A phenylalanine sits on a loop beside a proline, offering a greasy patch to anything that comes near. Close by, an arginine and a pair of lysines supply positive charge. This is our site on enoyl-CoA hydratase from Actinomycetota, and our binder is a helical miniprotein of 94 residues. Every structure here is computed, and every verdict on binding comes from a prediction, never a measurement.

Here is the target: MRTLNAVDELRALVGERLGTSSWHEITQERIQAFADATEDWERIHVDPDRAAATPFGVTIAHGLFTLSLGPKFQYEVLEMNGHSLALNYGYDKVRWISPVKVGSRLRMSLDLLAHEPLEGGSIFRTRQHFEIEGQDKPACVAESLFAYFD

And here is the starting binder: RKFTEEDREERIEEFLEELEDRGYLEDEDDADFVEENLEIYANYLRKNLDKAEEAKEFFLNLLDFNLAGGSSDELRELLDEFFDDIYEAIEESR

Backbone model:
């Protein structure tokens, strides 16, 4: 965990890896909860018998579920103080690469790519690299934008 | 001569180069996406050769829909030919 007390401290880390989270298990219960919340009940996510008939062999998490864990993983590696507001500002790129099978464990590494000043704040561009335990290729790679306002 | 994992890796690498030359891969992440799914297909066939047609359709749709901004006749034909080539290589090496 990096604890920073001013935006200038974060700006000084542009070009560096901010940290890597712990491993988290992706359970069928969590996949089902995401499906229910988003009303995306595609059978490859929620029907083990139908998923067993696919080359994946088991259910897989929605790509968006993996991506949605980004803020949670970021909170494990970065604590920012000294701002009045923080926003998940957007994404410039998202690519899903490997399927996240039920029972897999995920973690995220967070790289700080760039800083852009705003009136009254700052935008930081990060790279989110979602790993699957035991695999070389990632589940997802994303370039995420988050903003801190004074 | 048997169709080894190295032979498979070479076939996949050559196919990725062809896709890249034709503009279907925007970056290395696209290449990783394709490579991962072709490896899953090939590994699946080792124990499920009788299901090769269903697996081919599954991966053909997955890859075509997610590359080059969507479906194209050229991309589908390239994928179709590649999947058939891999099937034949695995079948002949049994």
């Amino acid at each position: 965990m990096r604890t920073l007390n001013a935006v200038d401290e974060l700006r000084a880390l542009v070009g560096e890896r901010l940290g890597t989270s712990s491993w988290h298990e992706i359970t069928q219960e969590r996949i089902q909860a995401f499906a229910d919340a988003t009303e995306d009940w595609e059978r490859i996510h929620v029907d083990p018998d139908r998923a067993a008939a696919t080359p994946f062999g088991v259910t897989i998490a929605h790509g968006l579920f993996t991506l949605s864990l980004g803020p949670k993983f970021q909170y494990e590696v970065l604590e920012m103080n000294g701002h009045s507001l923080a926003l998940n500002y957007g994404y410039d790129k998202v690519r899903w690469i490997s399927p996240v099978k039920v029972g897999s464990r995920l973690r995220m590494s967070l790289d700080l790519l760039a800083h852009e000043p705003l009136e009254g704040g700052s935008i930081f561009r990060t790279r989110q690299h979602f790993e699957i335990e035991g695999q070389d290729k990632p589940a997802c790679v994303a370039e995420s934008l988050f903003a801190y306002f004074d | 001569r048997k169709f080894t994992e190295e032979d498979r890796e070479e076939r996949i690498e050559e196919f990725l180069e062809e896709l890249e030359d034709r503009g279907y891969l925007e970056d290395e992440d696209d290449a990783d996406f394709v490579e991962e799914n072709l490896e899953i297909y090939a590994n699946y066939l080792r124990k499920n050769l009788d299901k090769a047609e269903e697996a081919k359709e599954f991966f053909l749709n997955l890859l075509d829909f997610n590359l080059a901004g969507g479906s194209s006749d050229e991309l589908r034909e390239l994928l179709d030919e590649f999947f058939d080539d891999i099937y034949e290589a695995i079948e002949e090496s049994r």

The binder's second helix brings acids to the target's K93, R95 and K137, and joins the third helix in covering P55 and F56. Each round alters the working design, the best binder so far.

We begin with D30F+E39N+F59M+N66H. The binder's D30 and E39 form salt bridges with the target's R95 and K137, F59 rests against P55 and F56, and N66 makes a backbone hydrogen bond with R95. If these changes go in, the predicted verdict is severe impairment. The binder can no longer be placed reliably, so we have no new contacts to read. Removing two salt bridges is a plausible cause, though we cannot apportion blame.

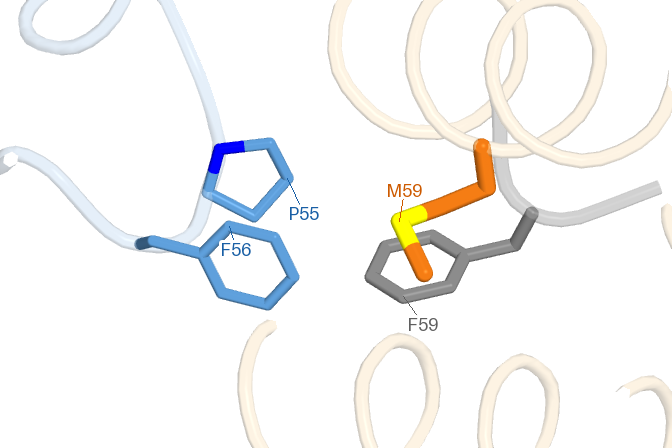
F59M beside the target's P55 and F56, with the old side chain gray, the new one orange and target residues blue. These views use one predicted model apiece and draw its polar contacts as dashes; the text counts only contacts that most of the models share.

Next is A55E, where the binder's alanine just grazes the target's P55. The model suggests that this leaves affinity lower than before. The glutamate meets P55 and pairs with the target's R50, but the binder's D29 and E36 lose contacts elsewhere. The new salt bridge may come at the price of shifting the binder, so we keep alanine.

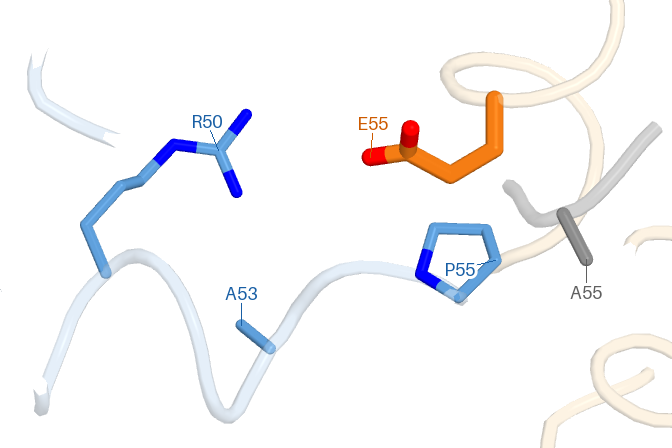
A55E with the target's R50, A53 and P55.

Round three, D27N+E35V, replaces acids paired with the target's K93 and K137. Per the model, this probably impairs recognition. Asparagine hardly reaches K93, valine touches K137 without a charge, and the binder's D29 also lets go of K93. Weaker electrostatic attraction is the likely explanation, and both acids stay.

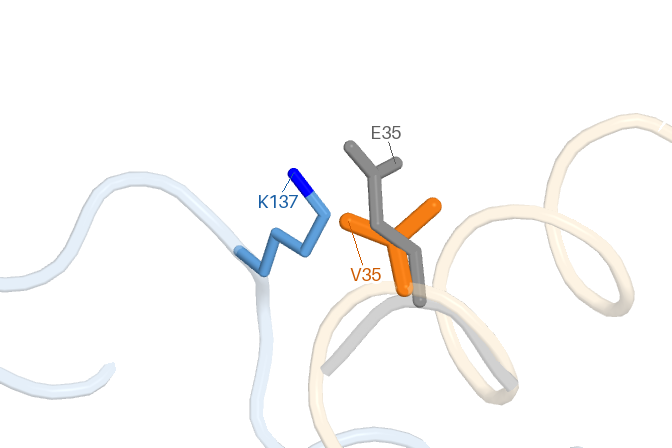
E35V beside the target's K137.

Now N37H, at a second-helix asparagine that only brushes the target's F56 and I97. With histidine there, the computed verdict is improvement. The new ring lies against F56, presumably giving that aromatic side chain more surface to meet than a small amide could. This becomes the working design.

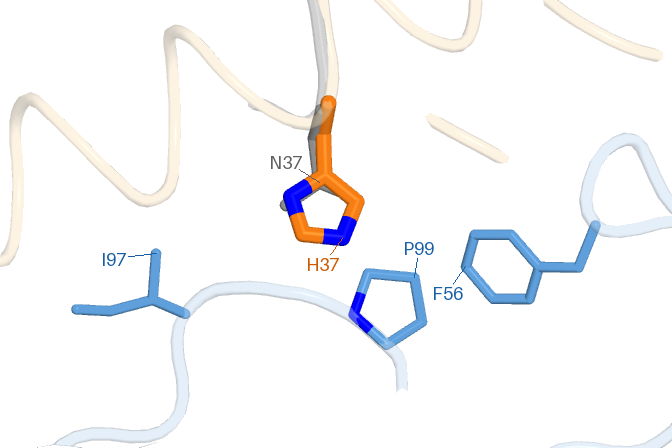
N37H with the target's F56, I97 and P99.

Round five is E36V+F59M+L62V+A68P. The binder's E36 hydrogen-bonds to the target's S98 and leans on K137, F59 covers P55 and F56, L62 skims F56, and A68 has no regular partner. The model suggests that affinity ends up higher, so all four go forward. Valine 36 keeps both neighbours without the hydrogen bond, methionine keeps P55, and V62 and P68 make no lasting contact. The binder's D32 gains a salt bridge to K137, and I40 reaches P55. The helices may sit better, but no single change can claim the credit.

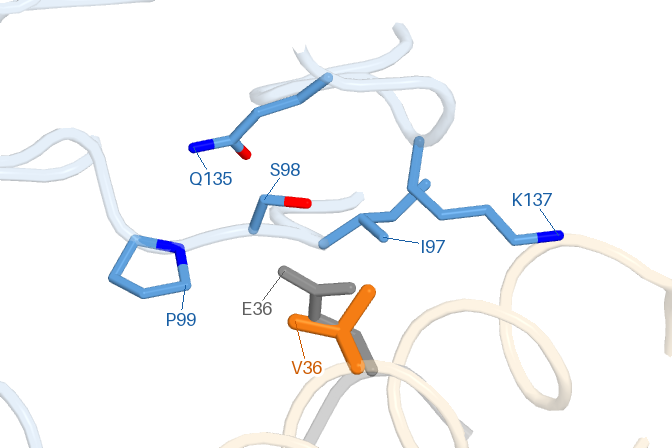
E36V among the target's I97, S98, P99, Q135 and K137.

Then E35A+N66G, at residues making a salt bridge to the target's K137 and a backbone hydrogen bond with R95. Per the model, recognition probably stays intact. Both interactions disappear, while the binder's D27 picks up R95. Perhaps that compensates, and D32 may suffice for K137. We leave the working design alone.

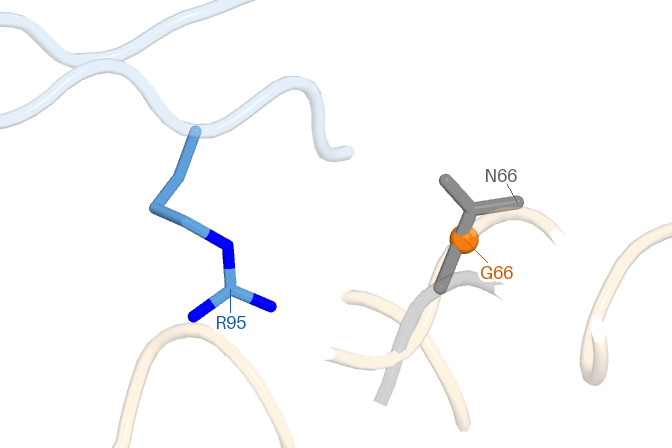
N66G near the target's R95.

In F33M+N61D, the binder's phenylalanine touches the target's R95 and I97, while the asparagine has no steady partner. If we introduce these, binding is predicted to improve, and we adopt both. Methionine retains I97 alone, and D61 stays clear of the target. The binder's E26 now pairs with R95 and V62 meets F56, although N66 loses its hydrogen bond. A flexible methionine may let the interface settle, or extra negative charge may help.

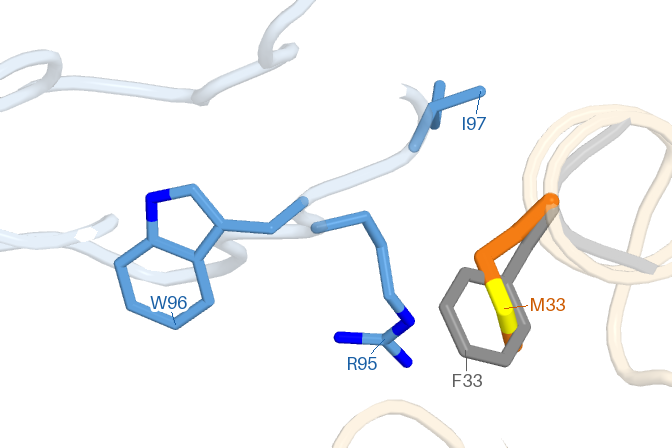
F33M with the target's R95, W96 and I97.

Round eight brings D30P+H37F+Y44L+P68M. At this point the binder's D30 and P68 engage the target's R95, H37 meets F56, and Y44 covers T54 and P55. The model suggests much lower affinity. Phenylalanine adds a contact with P99, but leucine keeps only P55, and positions 30 and 68 both release R95. Proline removes a charge and can disturb a helix, making it a reasonable suspect. We discard the set.

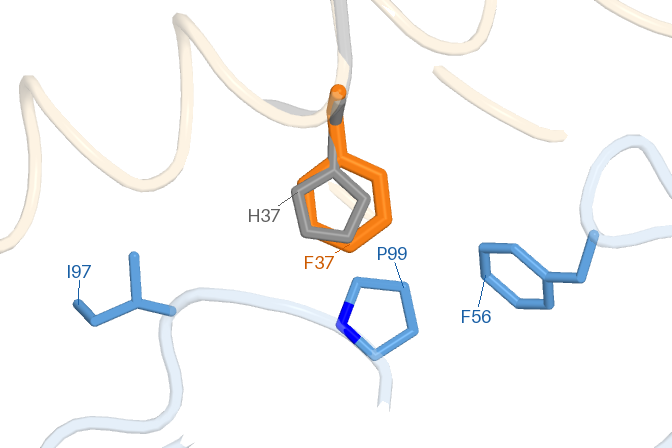
H37F with the target's F56, I97 and P99.

Consider L16A+N66L. The binder's L16, in the first helix, makes no sustained target contact, and N66 now only grazes the target's W96. Per the model, recognition is probably unaffected. Alanine is equally uninvolved and leucine gets no firmer hold on W96, so apparently little changes at the interface. Neither is kept.

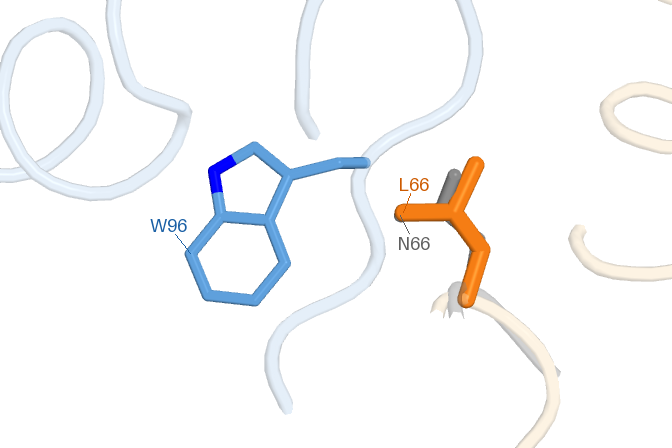
N66L near the target's W96.

Next comes D29I+D32Q+Y44L+F58L. The binder's D29 pairs with the target's K93 and touches R95, I97 and V141, while D32 pairs with K137. Y44 covers T54 and P55, and the binder's F58 spans the target's I44, T54, P55 and F56. With these changes, the predicted verdict is heavy impairment, and we go back. No dependable bound arrangement emerges, plausibly because charge pairing and aromatic coverage are cut together.

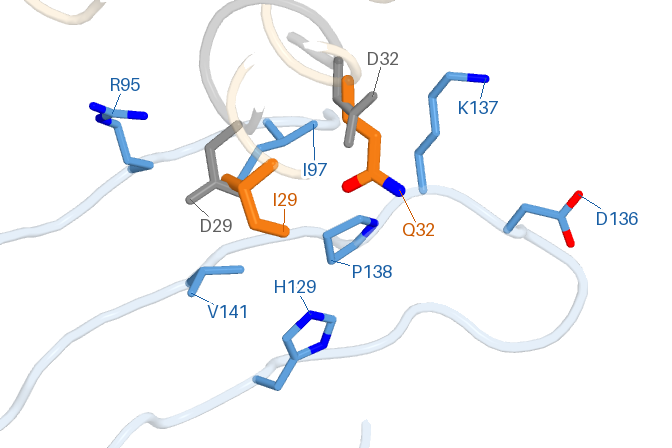
D29I and D32Q with target residues including R95, I97, K137 and V141.

Round eleven is R11L+N66L, combining a first-helix arginine that has no regular target partner with the asparagine skimming the target's W96. The model suggests that affinity stays where it was. L11 finds no partner and L66 remains marginal, so a greasier side chain seems of little use without close contact. We move on without them.

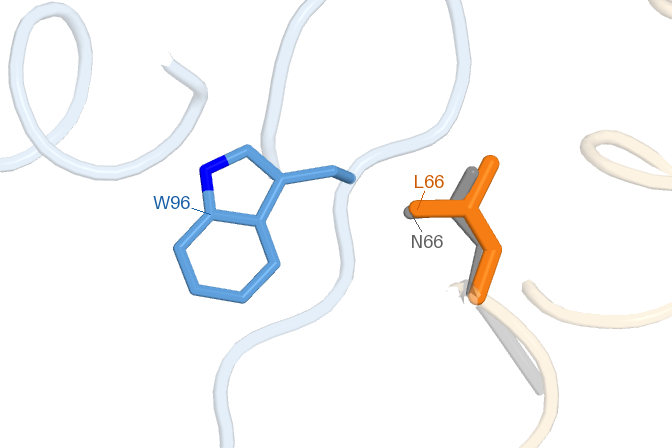
N66L alongside the target's W96.

Now D21E+F83M, in the binder's first and fourth helices, where neither residue holds the target. Per the model, recognition probably remains as it is. The replacements also stay out of the interface, which likely explains the result, and the working design stands.

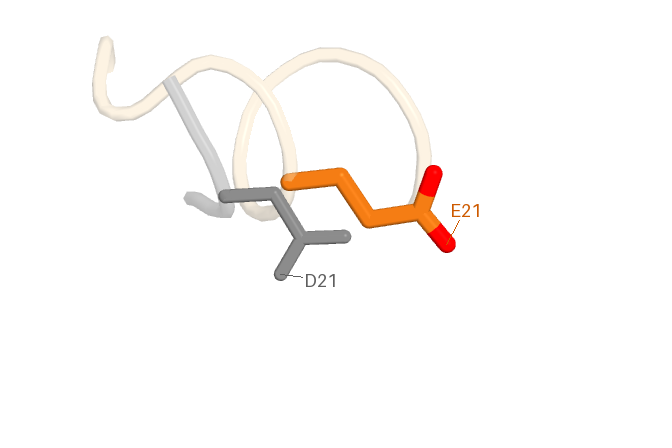
D21E, with no target residue close enough to draw.

Take D32A+M33F+A55I+F58L. The binder's D32 pairs with the target's K137, M33 touches I97, A55 touches P55, and F58 spreads across the greasy patch. If all four go in, binding is expected to suffer badly. Alanine still touches K137 and phenylalanine I97, but the salt bridge is gone. I55 and L58 lose the target, as do the binder's H37 and M59 at F56 and P55. The third helix seems to lose its seat, so we reject the set.

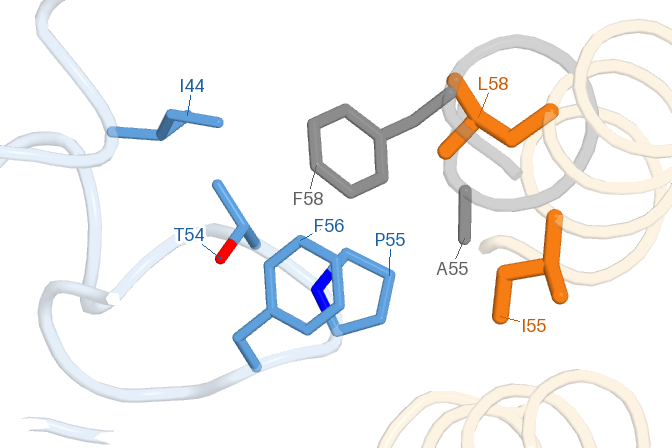
F58L and A55I with the target's I44, T54, P55 and F56.

Round fourteen is D29E, at the aspartate that pairs with the target's K93 and touches R95, I97 and V141. The model suggests that affinity holds level. Glutamate reproduces all those contacts, implying room for either length of acid. We retain aspartate.

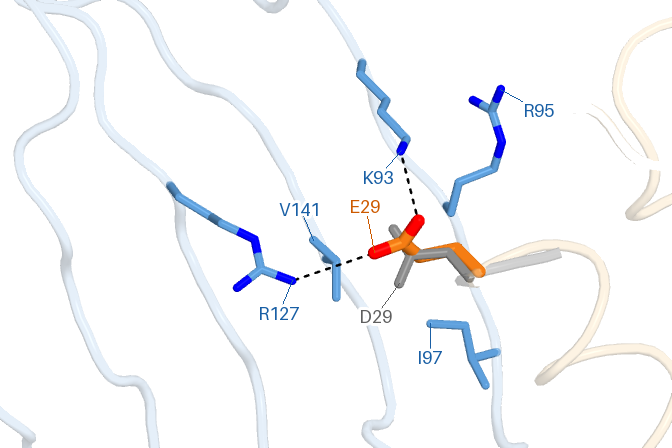
D29E with the target's K93, R95, I97, R127 and V141.

Then E26L+D30W+E35R+A55L. The binder's E26 and D30 pair with the target's R95, E35 pairs with K137, and A55 rests on P55. Per the model, recognition is probably greatly impaired. L26 and W30 abandon R95, and the new arginine puts positive charge next to K137. Leucine 55 keeps P55, and the binder's D27 turns to R95, but lost attraction and added repulsion likely outweigh that. None goes forward.

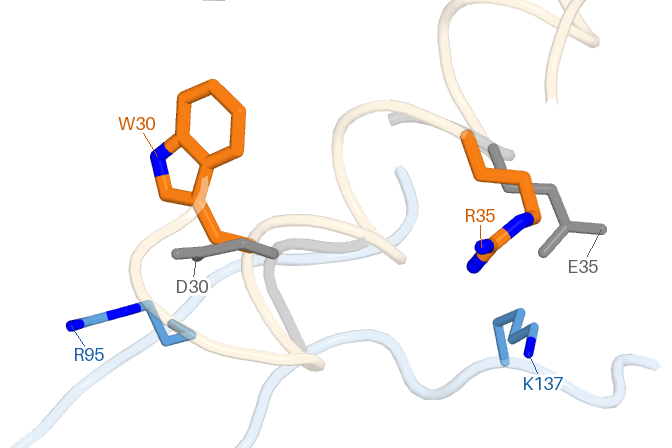
D30W and E35R with the target's R95 and K137.

We turn to R8Q+R22E, at first-helix arginines with no stable target contact. With these introduced, the predicted verdict is no change, and we pass them over. Neither replacement engages the target, though the binder's D29 slips off I97. Making the binder more negative away from the site seems to offer little.

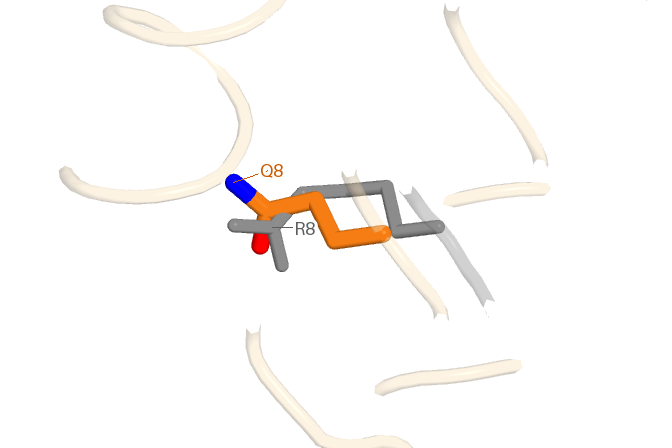
R8Q, with no target residue near enough to show.

The best design overall is therefore the one from round seven, carrying F33M+E36V+N37H+F59M+N61D+L62V+A68P. It has a confidently modelled interface and is predicted to bind far better than the start.

Its sequence is: RKFTEEDREERIEEFLEELEDRGYLEDEDDADMVEVHLEIYANYLRKNLDKAEEAKEFMLDVLDFNLPGGSSDELRELLDEFFDDIYEAIEESR

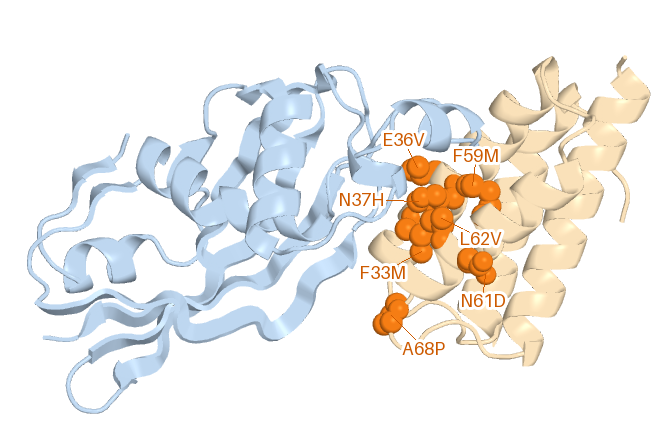
The final complex, with the target pale blue, the binder pale orange and side chains that differ from the start as orange spheres.

So what does this target want? The predictions favor acids facing its basic residues: binder positions 27 and 29 for K93, 26 and 30 for R95, and 32 for K137. Either acid serves at 29, and the one at 35 appears dispensable.

They also favor close coverage of the target's P55 and F56 by the binder's H37, I40, Y44, F58, M59 and V62, with M33 against I97 and V36 against S98. Histidine at 37 is the one gain isolated on its own, and position 55 fares best as alanine.

Avoid stripping several acids, putting positive charge beside K137, or trading the rings at binder positions 44 and 58 for leucine, remembering that these warnings come from combined changes. Expect little from position 66 or from the positions tried outside the interface.